Substitutions in a minibinder against Buchnera aphidicola 2-iminobutanoate/2-iminopropanoate deaminase

The target was 2-iminobutanoate/2-iminopropanoate deaminase from Buchnera aphidicola.

Target sequence: MKNIKSSNKEIKIYGPYAPYIKSGNLLYISGQIPIDNKNKFIPKNISEQTCLSLKNIKNILNINNLCMKHIIKTTIFTTKLEQLKEINLSYSNFFKKYTNLYPTRSCVGVLNLPKNVLIEIEVIASYK

Starting minibinder sequence: HRGVLVVTFEDEGMPIVIVIPLAEAGSPQGIENTRSFLRAAERHDSPEARDAARRLRALLEELS

Co-folded model of the target and the binder:
């Protein structure tokens, strides 16, 4: 298990990529899949998966002294594009707790995601 | 030699991109997910969504 330095708490690294990198005033966060890192649980439905991916993003933001309102761009990858309405509802309900302004967003339909998850979300956040 | 099908359309103003590596499209899960993309595109009436649906339908017919 390897850790990324700086002011971080311990974050597990599972592949040849950093979980996040700060460059200038921007924080780049690797795509987060909906896995609970403590018990390895993956929810079955896409609404719960959306929520858990966003929670994993929120935890990384908090480690870096940011919160959901500092996100300027999200990119959603999904294998179940027909369920975009369920994704949007879970997504909006999560963001509404922290901000009235949504970040910019792209959505990509992909054939497969790691661990057969239905959704992966990556973000760019700004300190300014 | 392996190709990729890329189709695009909009959902309520948001651009959607679908990327299918053709070498992986024939698996049971790839077919199921491609059907999900087709159903998503069929909910829209734009020329781009109709073209995306046409191309996805053609892919599914080749895989059957």
């Amino acid at each position: 298990m390897k850790n990324i330095k700086s002011s971080n708490k311990e974050i597990k690294i599972y592949g040849p990529y950093a979980p996040y990198i700060k460059s200038g005033n921007l924080l780049y966060i690797s795509g987060q899949i909906p896995i609970d890192n403590k018990n390895k649980f993956i929810p079955k439905n896409i609404s719960e998966q959306t929520c858990l991916s966003l929670k994993n993003i929120k935890n990384i933001l908090n480690i870096n002294n940011l919160c959901m309102k500092h996100i300027i761009k999200t990119t959603i990858f999904t294998t179940k594009l027909e369920q975009l309405k369920e994704i949007n509802l879970s997504y909006s309900n999560f963001f509404k707790k922290y901000t009235n302004l949504y970040p910019t967003r792209s959505c990509v339909g992909v054939l497969n995601l790691p661990k057969n998850v239905l959704i992966e979300i990556e973000v760019i956040a700004s300190y300014k | 030699h392996r190709g990729v099908l890329v189709v695009t359309f909009e959902d309520e103003g948001m651009p959607i991109v679908i990327v299918i590596p053709l070498a992986e499209a024939g698996s049971p899960q790839g077919i199921e997910n491609t059907r999900s993309f087709l159903r998503a595109a069929e909910r829209h009436d734009s020329p781009e969504a109709r073209d995306a649906a046409r191309r996805l339908r053609a892919l599914l017919e080749e895989l059957s």

All structures and binding outcomes described here came from computation, and none was measured in an experiment.

1. The first variant changed binder Ile18 to Asn. This isoleucine sat in the second strand and rested against target Leu81. By the model, the variant was far less likely to bind than the starting design, which remained the incumbent. No reliable bound arrangement emerged, so there were no new contacts to examine. Asparagine is polar and a poorer strand former than isoleucine, so it probably removed a hydrophobic contact and may also have unsettled the strand.

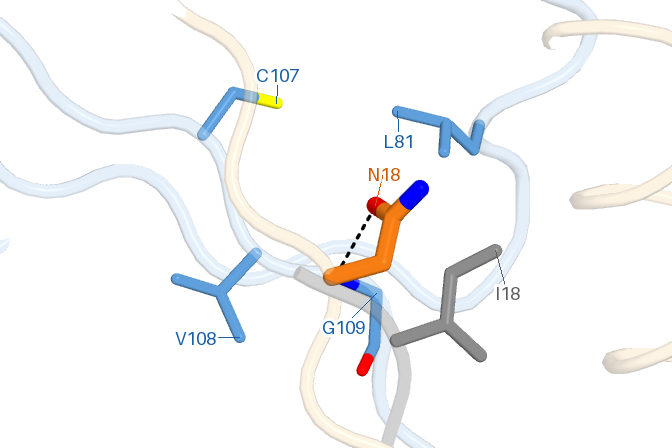
Binder Ile18 to Asn, with the old side chain in gray, the new one in orange, and target Leu81, Cys107, Val108 and Gly109 in blue. Each close-up shows one of several predicted models, with close polar atoms joined by dashes; the text follows the consensus of the predictions, so the two can differ.

2. Next came Ala40 to Glu in the binder's first helix, where the alanine's methyl group lay against target Leu81. The result was a large predicted loss, and the starting design was kept. The model could not place this binder with confidence. A likely explanation is that glutamate was too long for the space and brought a charge, which is costly to bury, up against a leucine.

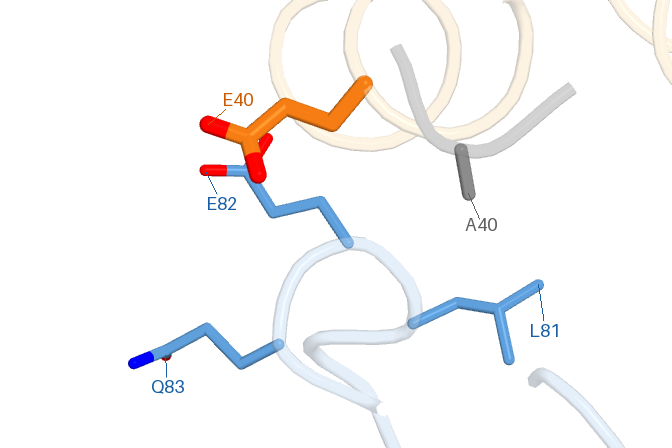
Binder Ala40 to Glu, with the variant laid onto the earlier design's pose, beside target Leu81, Glu82 and Gln83.

3. This variant combined Val17 to Ala in the binder's second strand with Arg43 to Tyr in its first helix. Val17 had formed backbone hydrogen bonds with target Cys107 and Gly109, while Arg43 had leaned on target Glu82 and hydrogen-bonded to its backbone. The pair underperformed badly in silico and was dropped. No trustworthy complex was predicted. Alanine can make the same backbone bonds as valine but favors strands less, and tyrosine lacks the positive charge that suits a neighboring glutamate. Either substitution, or both, could have been responsible.

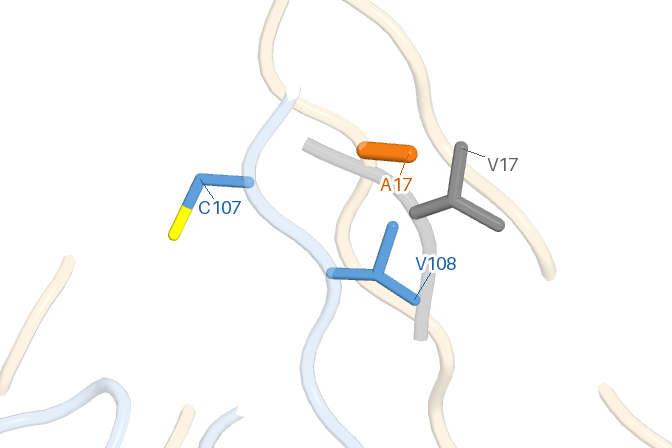
Binder Val17 to Ala, shown with target Cys107 and Val108.

4. Binder Thr34 to Ile altered a first-helix residue that had only grazed target Leu111. This gave a predicted gain, and the variant became the incumbent. Ile34 now packed against that leucine, although binder Phe37 lost its own contact with it. Isoleucine branches like threonine but carries an ethyl group in place of the hydroxyl, so it plausibly covered this nonpolar spot better.

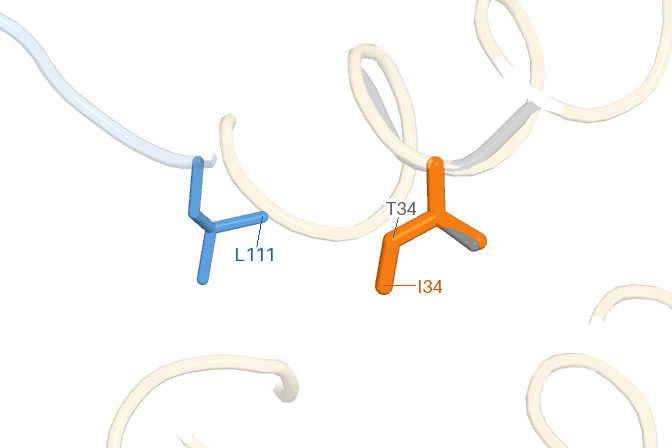
Binder Thr34 to Ile next to target Leu111.

5. Gln29 to Asn and Arg43 to Met were made together in the binder's first helix. Gln29 had brushed target Lys80, and Arg43 had packed against target Glu82 while bonding to its backbone. The model rated the variant about as likely to bind as the incumbent, so neither substitution was kept. Asn29 lightly touched target Asn112. Met43 retained the packing without the hydrogen bond, and binder Phe37 regained contact with target Leu111. A long, flexible side chain may have supplied much of what position 43 needed, though offsetting effects could not be excluded.

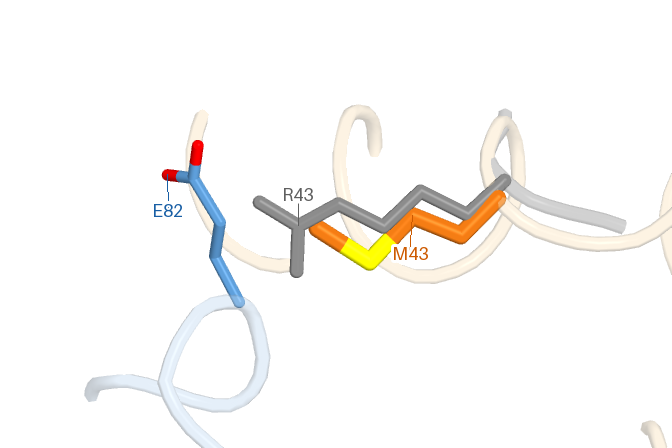
Binder Arg43 to Met beside target Glu82.

6. Glu24 to Asn, in a binder loop, was paired with Gly30 to Met in the first helix. In the incumbent, Glu24 had made only glancing contact with target Leu111 and Asn112, and Gly30 with target Leu111. The variant underperformed in silico and was set aside. Met30 packed against target Leu111, Asn24 just reached the same residue, and binder Ile16 picked up target Leu84. The added packing did not explain the loss, and the effects of the two substitutions could not be separated.

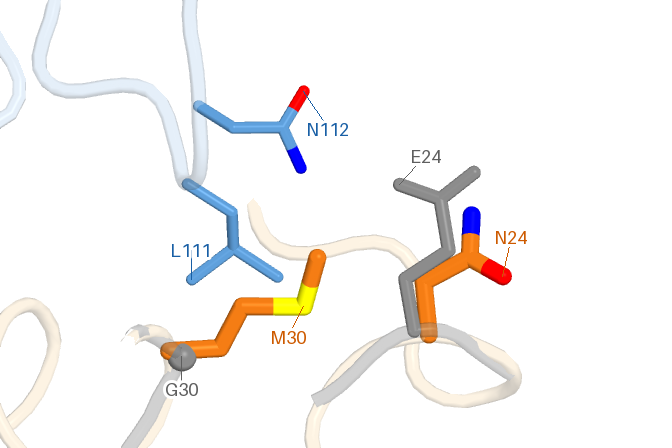
Binder Gly30 to Met and Glu24 to Asn, with target Leu111 and Asn112.

7. The binder then received Phe37 to Met in the first helix and His44 to Val in the following loop. The phenylalanine had spanned target Thr79, Leu81, Gly109 and Val110, whereas His44 had no lasting target contact. A predicted loss followed, leaving the incumbent in place. Met37 held on to target Val110 alone, and Val44 made no steady contact. Binder Ser36 also stopped packing against target Lys80, as did binder Arg43 against target Glu82. The broad, rigid ring had probably helped seat the helix in a way methionine could not, although this variant did not isolate that effect.

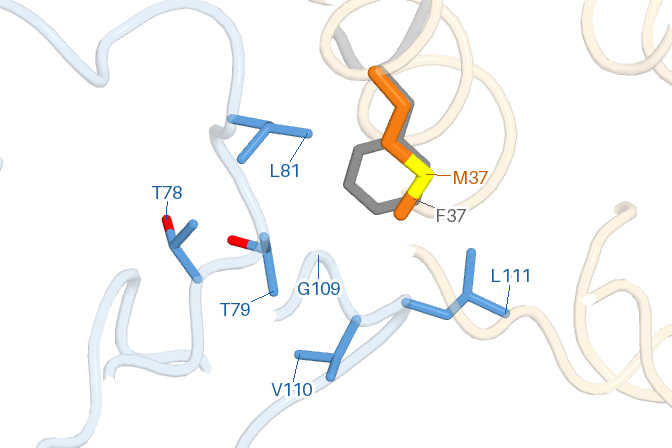
Binder Phe37 to Met among target Thr78, Thr79, Leu81, Gly109, Val110 and Leu111.

8. Val7 to Leu in the binder's first strand came with Gln29 to Arg in its first helix. Val7 had no consistent contact with the target, and Gln29 had only skimmed target Lys80. This variant outperformed the incumbent in silico and replaced it, so both substitutions joined Ile34. Arg29 hydrogen-bonded to target Asn116, and binder Phe37 again packed against target Leu111. Leu7 stayed off the interface. Arginine's longer reach may have helped, but so may a change in the binder's internal packing around Leu7.

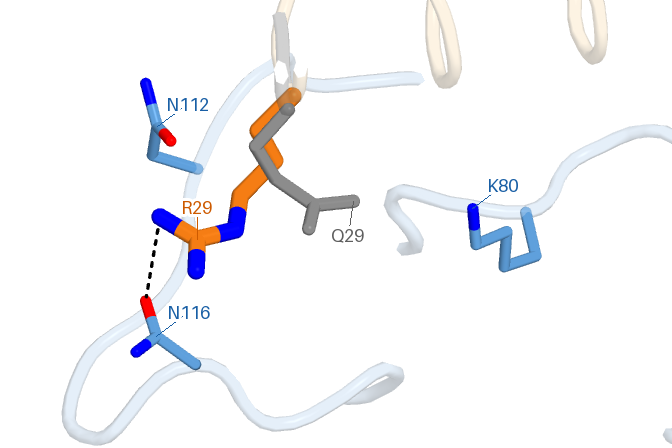
Binder Gln29 to Arg with target Lys80, Asn112 and Asn116.

9. His1 to Arg changed the binder's N-terminal residue, which had not engaged the target. The prediction was essentially unchanged, and the substitution was not carried forward. Arg1 found no partner on the target either. Binder Asp11 gained contact with target Leu84, without evident benefit. The terminus probably lay too far from the interface for its charge to matter.

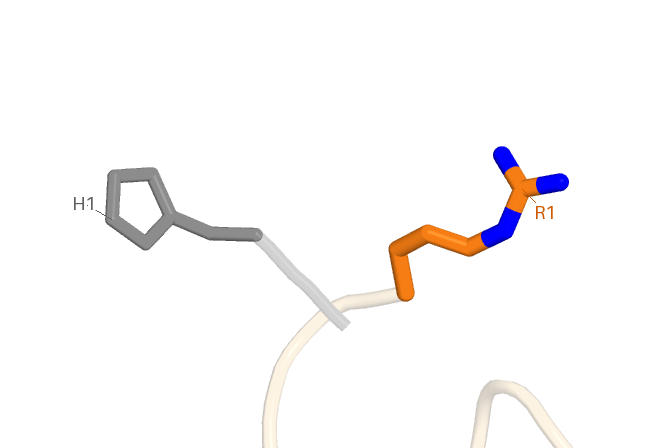
Binder His1 to Arg, with the old binder laid onto the new pose and no target residue near enough to draw.

10. Pro15 to Phe fell in the binder's second strand, where the proline had shared a backbone hydrogen bond with target Cys107. The model judged this variant less likely to bind, and the incumbent stood. Phe15 only grazed that cysteine and the bond was gone, although binder Ile16 now packed against it. Proline can accept a hydrogen bond through its carbonyl, and its ring may have held the backbone in a shape that suited the pairing.

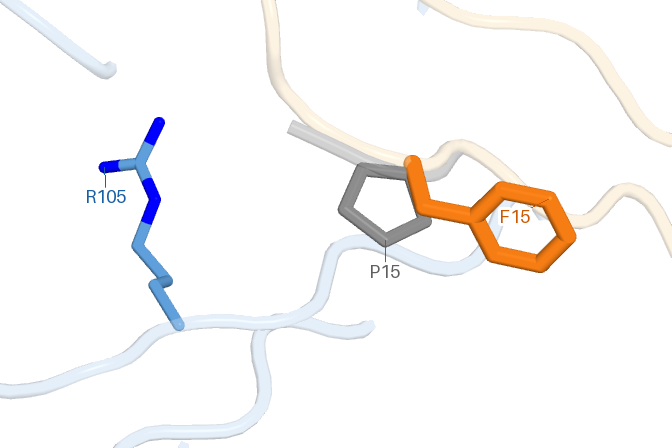
Binder Pro15 to Phe, shown with target Arg105.

11. Val4 to Thr and Phe9 to Tyr both lay in the binder's first strand. Val4 had made no steady target contact, and Phe9 had lightly touched target Leu81. Together they produced a predicted gain, and both were carried forward in the new incumbent. Thr4 remained off the interface and Tyr9 still only brushed the leucine, but binder Asp11 now packed against target Leu84 and binder Ile16 against target Cys107. Each substitution introduced a hydroxyl with little change in shape, which might have adjusted how the strands sat. Their own contacts did not account for the gain, and neither could be credited alone.

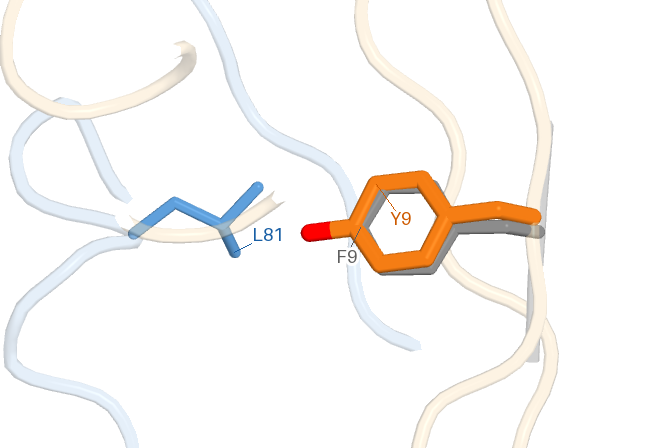
Binder Phe9 to Tyr near target Leu81.

12. Binder Ile20 to Val, in the second strand, was combined with Gly30 to Asn in the first helix. Both original residues had been in marginal contact with target Leu111. The variant performed on a par with the incumbent in silico and was not adopted. Both new side chains packed against that leucine, and Asn30 hydrogen-bonded to target Asn112. Meanwhile, packing was lost between binder Asp11 and target Leu84, and between binder Arg29 and target Asn116. These changes may have canceled out.

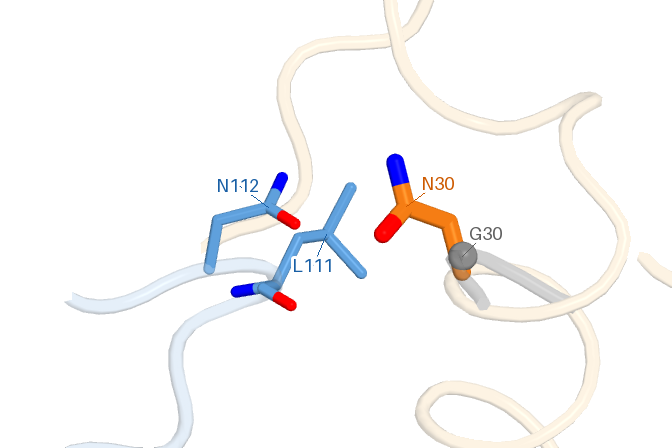
Binder Gly30 to Asn beside target Leu111 and Asn112.

13. Tyr9 to Leu in the binder's first strand accompanied Ser36 to Tyr in its first helix. Tyr9 had just reached target Leu81. Ser36 had nestled against target Lys80 and hydrogen-bonded to the backbone of target Leu81 and Glu82. The predicted loss was large, and both substitutions were discarded. The model found no convincing way to dock the binder. Position 36 seemed the likelier cause, since serine holds its hydroxyl close to the helix while tyrosine puts it beyond a bulky ring. Damage to the fold from Leu9 also remained possible.

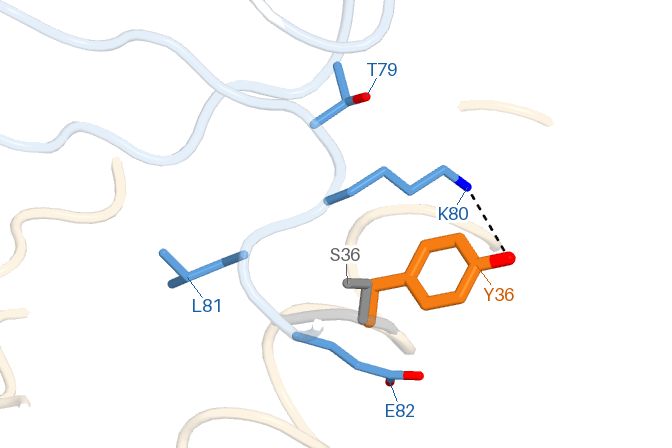
Binder Ser36 to Tyr with target Thr79, Lys80, Leu81 and Glu82.

14. Binder Gly30 to Asn returned, this time with the loop substitution His44 to Val. The glycine had skimmed target Leu111, and the histidine had no persistent target contact. There was no clear predicted gain or loss, so the incumbent stayed. Asn30 packed against target Leu111, Val44 remained uninvolved, and binder Arg29 recovered a hydrogen bond to target Asn116. However, binder Asp11 and Ile16 lost their packing against target Leu84 and Cys107, respectively, and binder Glu24 lost a hydrogen bond to target Asn112. The apparent tolerance of Val44 here suggested that Phe37 to Met had driven the loss in variant 7.

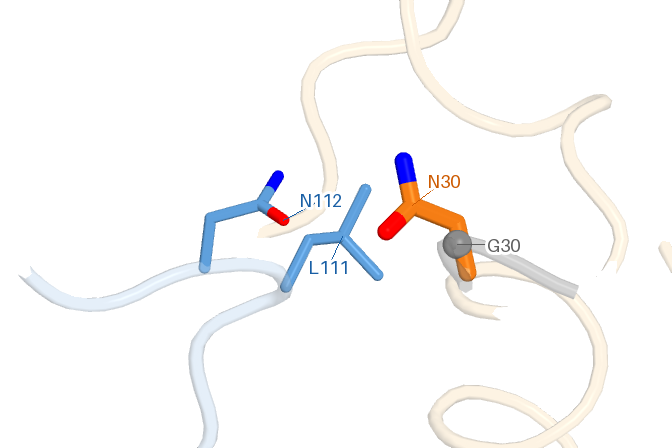
Binder Gly30 to Asn, drawn with target Leu111 and Asn112.

15. Ile31 to Arg in the binder's first helix was tested with Glu48 to Pro in its second. Neither original residue had touched the target consistently. By the model, binding was about as likely as before, and the incumbent was retained. The new residues made no steady target contacts either. Proline often disrupts helices, but position 48 lay near the start of one, where it is usually easier to accommodate.

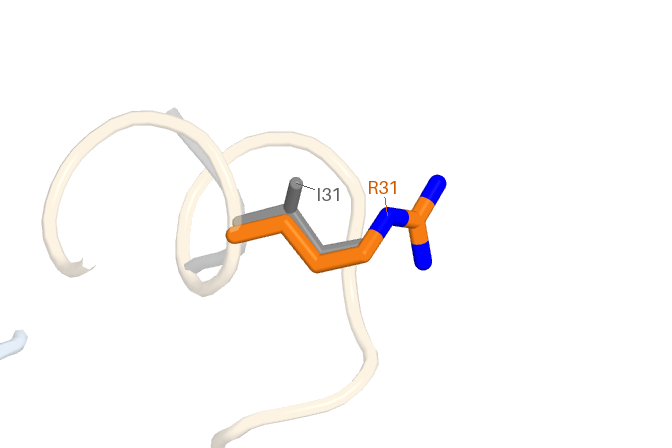
Binder Ile31 to Arg, with no target residue close enough to be shown.

16. Pro21 to Ser, in the binder's second strand, was joined by Glu24 to Arg in the loop beyond it. Pro21 had rested on target Leu111, and Glu24 had hydrogen-bonded to target Asn112. The combination underperformed the incumbent in silico and was not kept. Ser21 made only faint contact with the leucine, and Arg24 merely brushed both target residues. Losing proline's nonpolar ring, losing glutamate's hydrogen bond, or both could have explained the result.

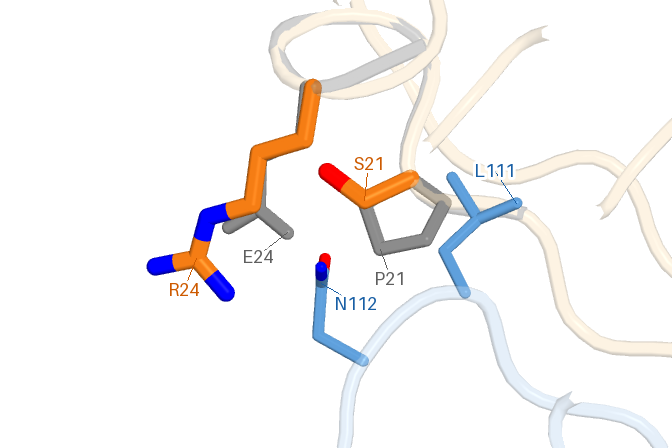
Binder Glu24 to Arg and Pro21 to Ser, with target Leu111 and Asn112.

17. Binder Gly30 to Asn was then made alone, replacing the first-helix glycine that had grazed target Leu111. It came out roughly level with the incumbent in silico, and the glycine stayed. Asn30 packed against that leucine and hydrogen-bonded to target Asn112, while binder Met14 gained contact with target Ser106. Binder Glu24 lost its own bond to target Asn112, so the substitution may simply have traded one hydrogen bond for another.

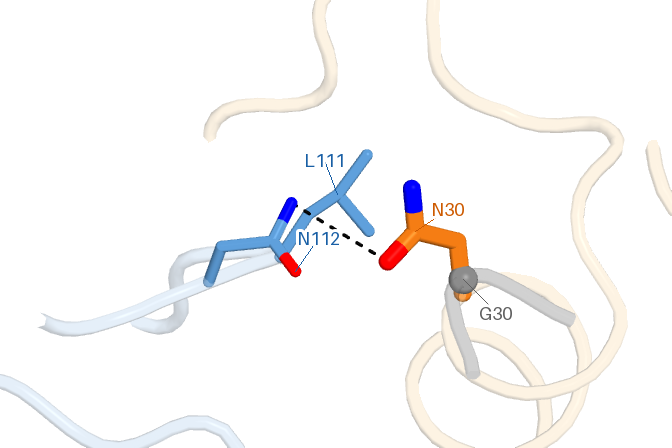
Binder Gly30 to Asn in a close-up with target Leu111 and Asn112.

The best design overall was variant 11, which carried Val4 to Thr, Val7 to Leu, Phe9 to Tyr, Gln29 to Arg and Thr34 to Ile. By the model, it was far more likely to bind than the starting design, and its interface was predicted with confidence.

Final sequence: HRGTLVLTYEDEGMPIVIVIPLAEAGSPRGIENIRSFLRAAERHDSPEARDAARRLRALLEELS

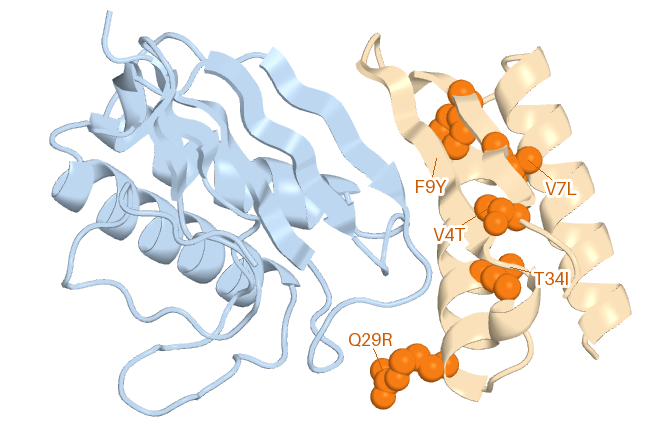
The whole final complex, with the target in pale blue, the binder in pale orange, and side chains that differ from the start as orange spheres.

The predictions favored a binder that paired one strand with the target and laid a helix alongside it. On the binder's strand, Val17 and Val19 supplied backbone hydrogen bonds to the target stretch from Cys107 to Gly109, a role suited to strand-forming residues. Nonpolar side chains surrounded this pairing: binder Met14 against target Leu84, binder Ile16 and Ile18 against target Leu81, and binder Pro21 against target Leu111. Proline was also preferred to phenylalanine at binder position 15.

On the binder's helix, the model favored hydrophobic isoleucine at 34, small residues at 36 and 40, and an aromatic ring at 37. Of the retained substitutions, only Thr34 to Ile was tested alone. Polar residues completed the interface, with binder Glu32 and Asn33 meeting target Lys80, and binder Arg39 and Arg43 meeting target Glu82, although methionine appeared tolerable at 43. Binder Arg29 reached target Asn116, and Glu24 in the binder's loop bonded to target Asn112.

The predictions argued most clearly against polar or charged replacements facing target Leu81, as at binder positions 18 and 40. Paired substitutions also cautioned, less directly, against bulk at binder position 36, removing the ring at 37, replacing Pro21 or Glu24, and combining Ala17 with Tyr43. Extra contacts from binder position 30 never yielded a predicted gain, so the model favored preserving the existing fit around target Leu81 and covering target Leu111 from binder position 34.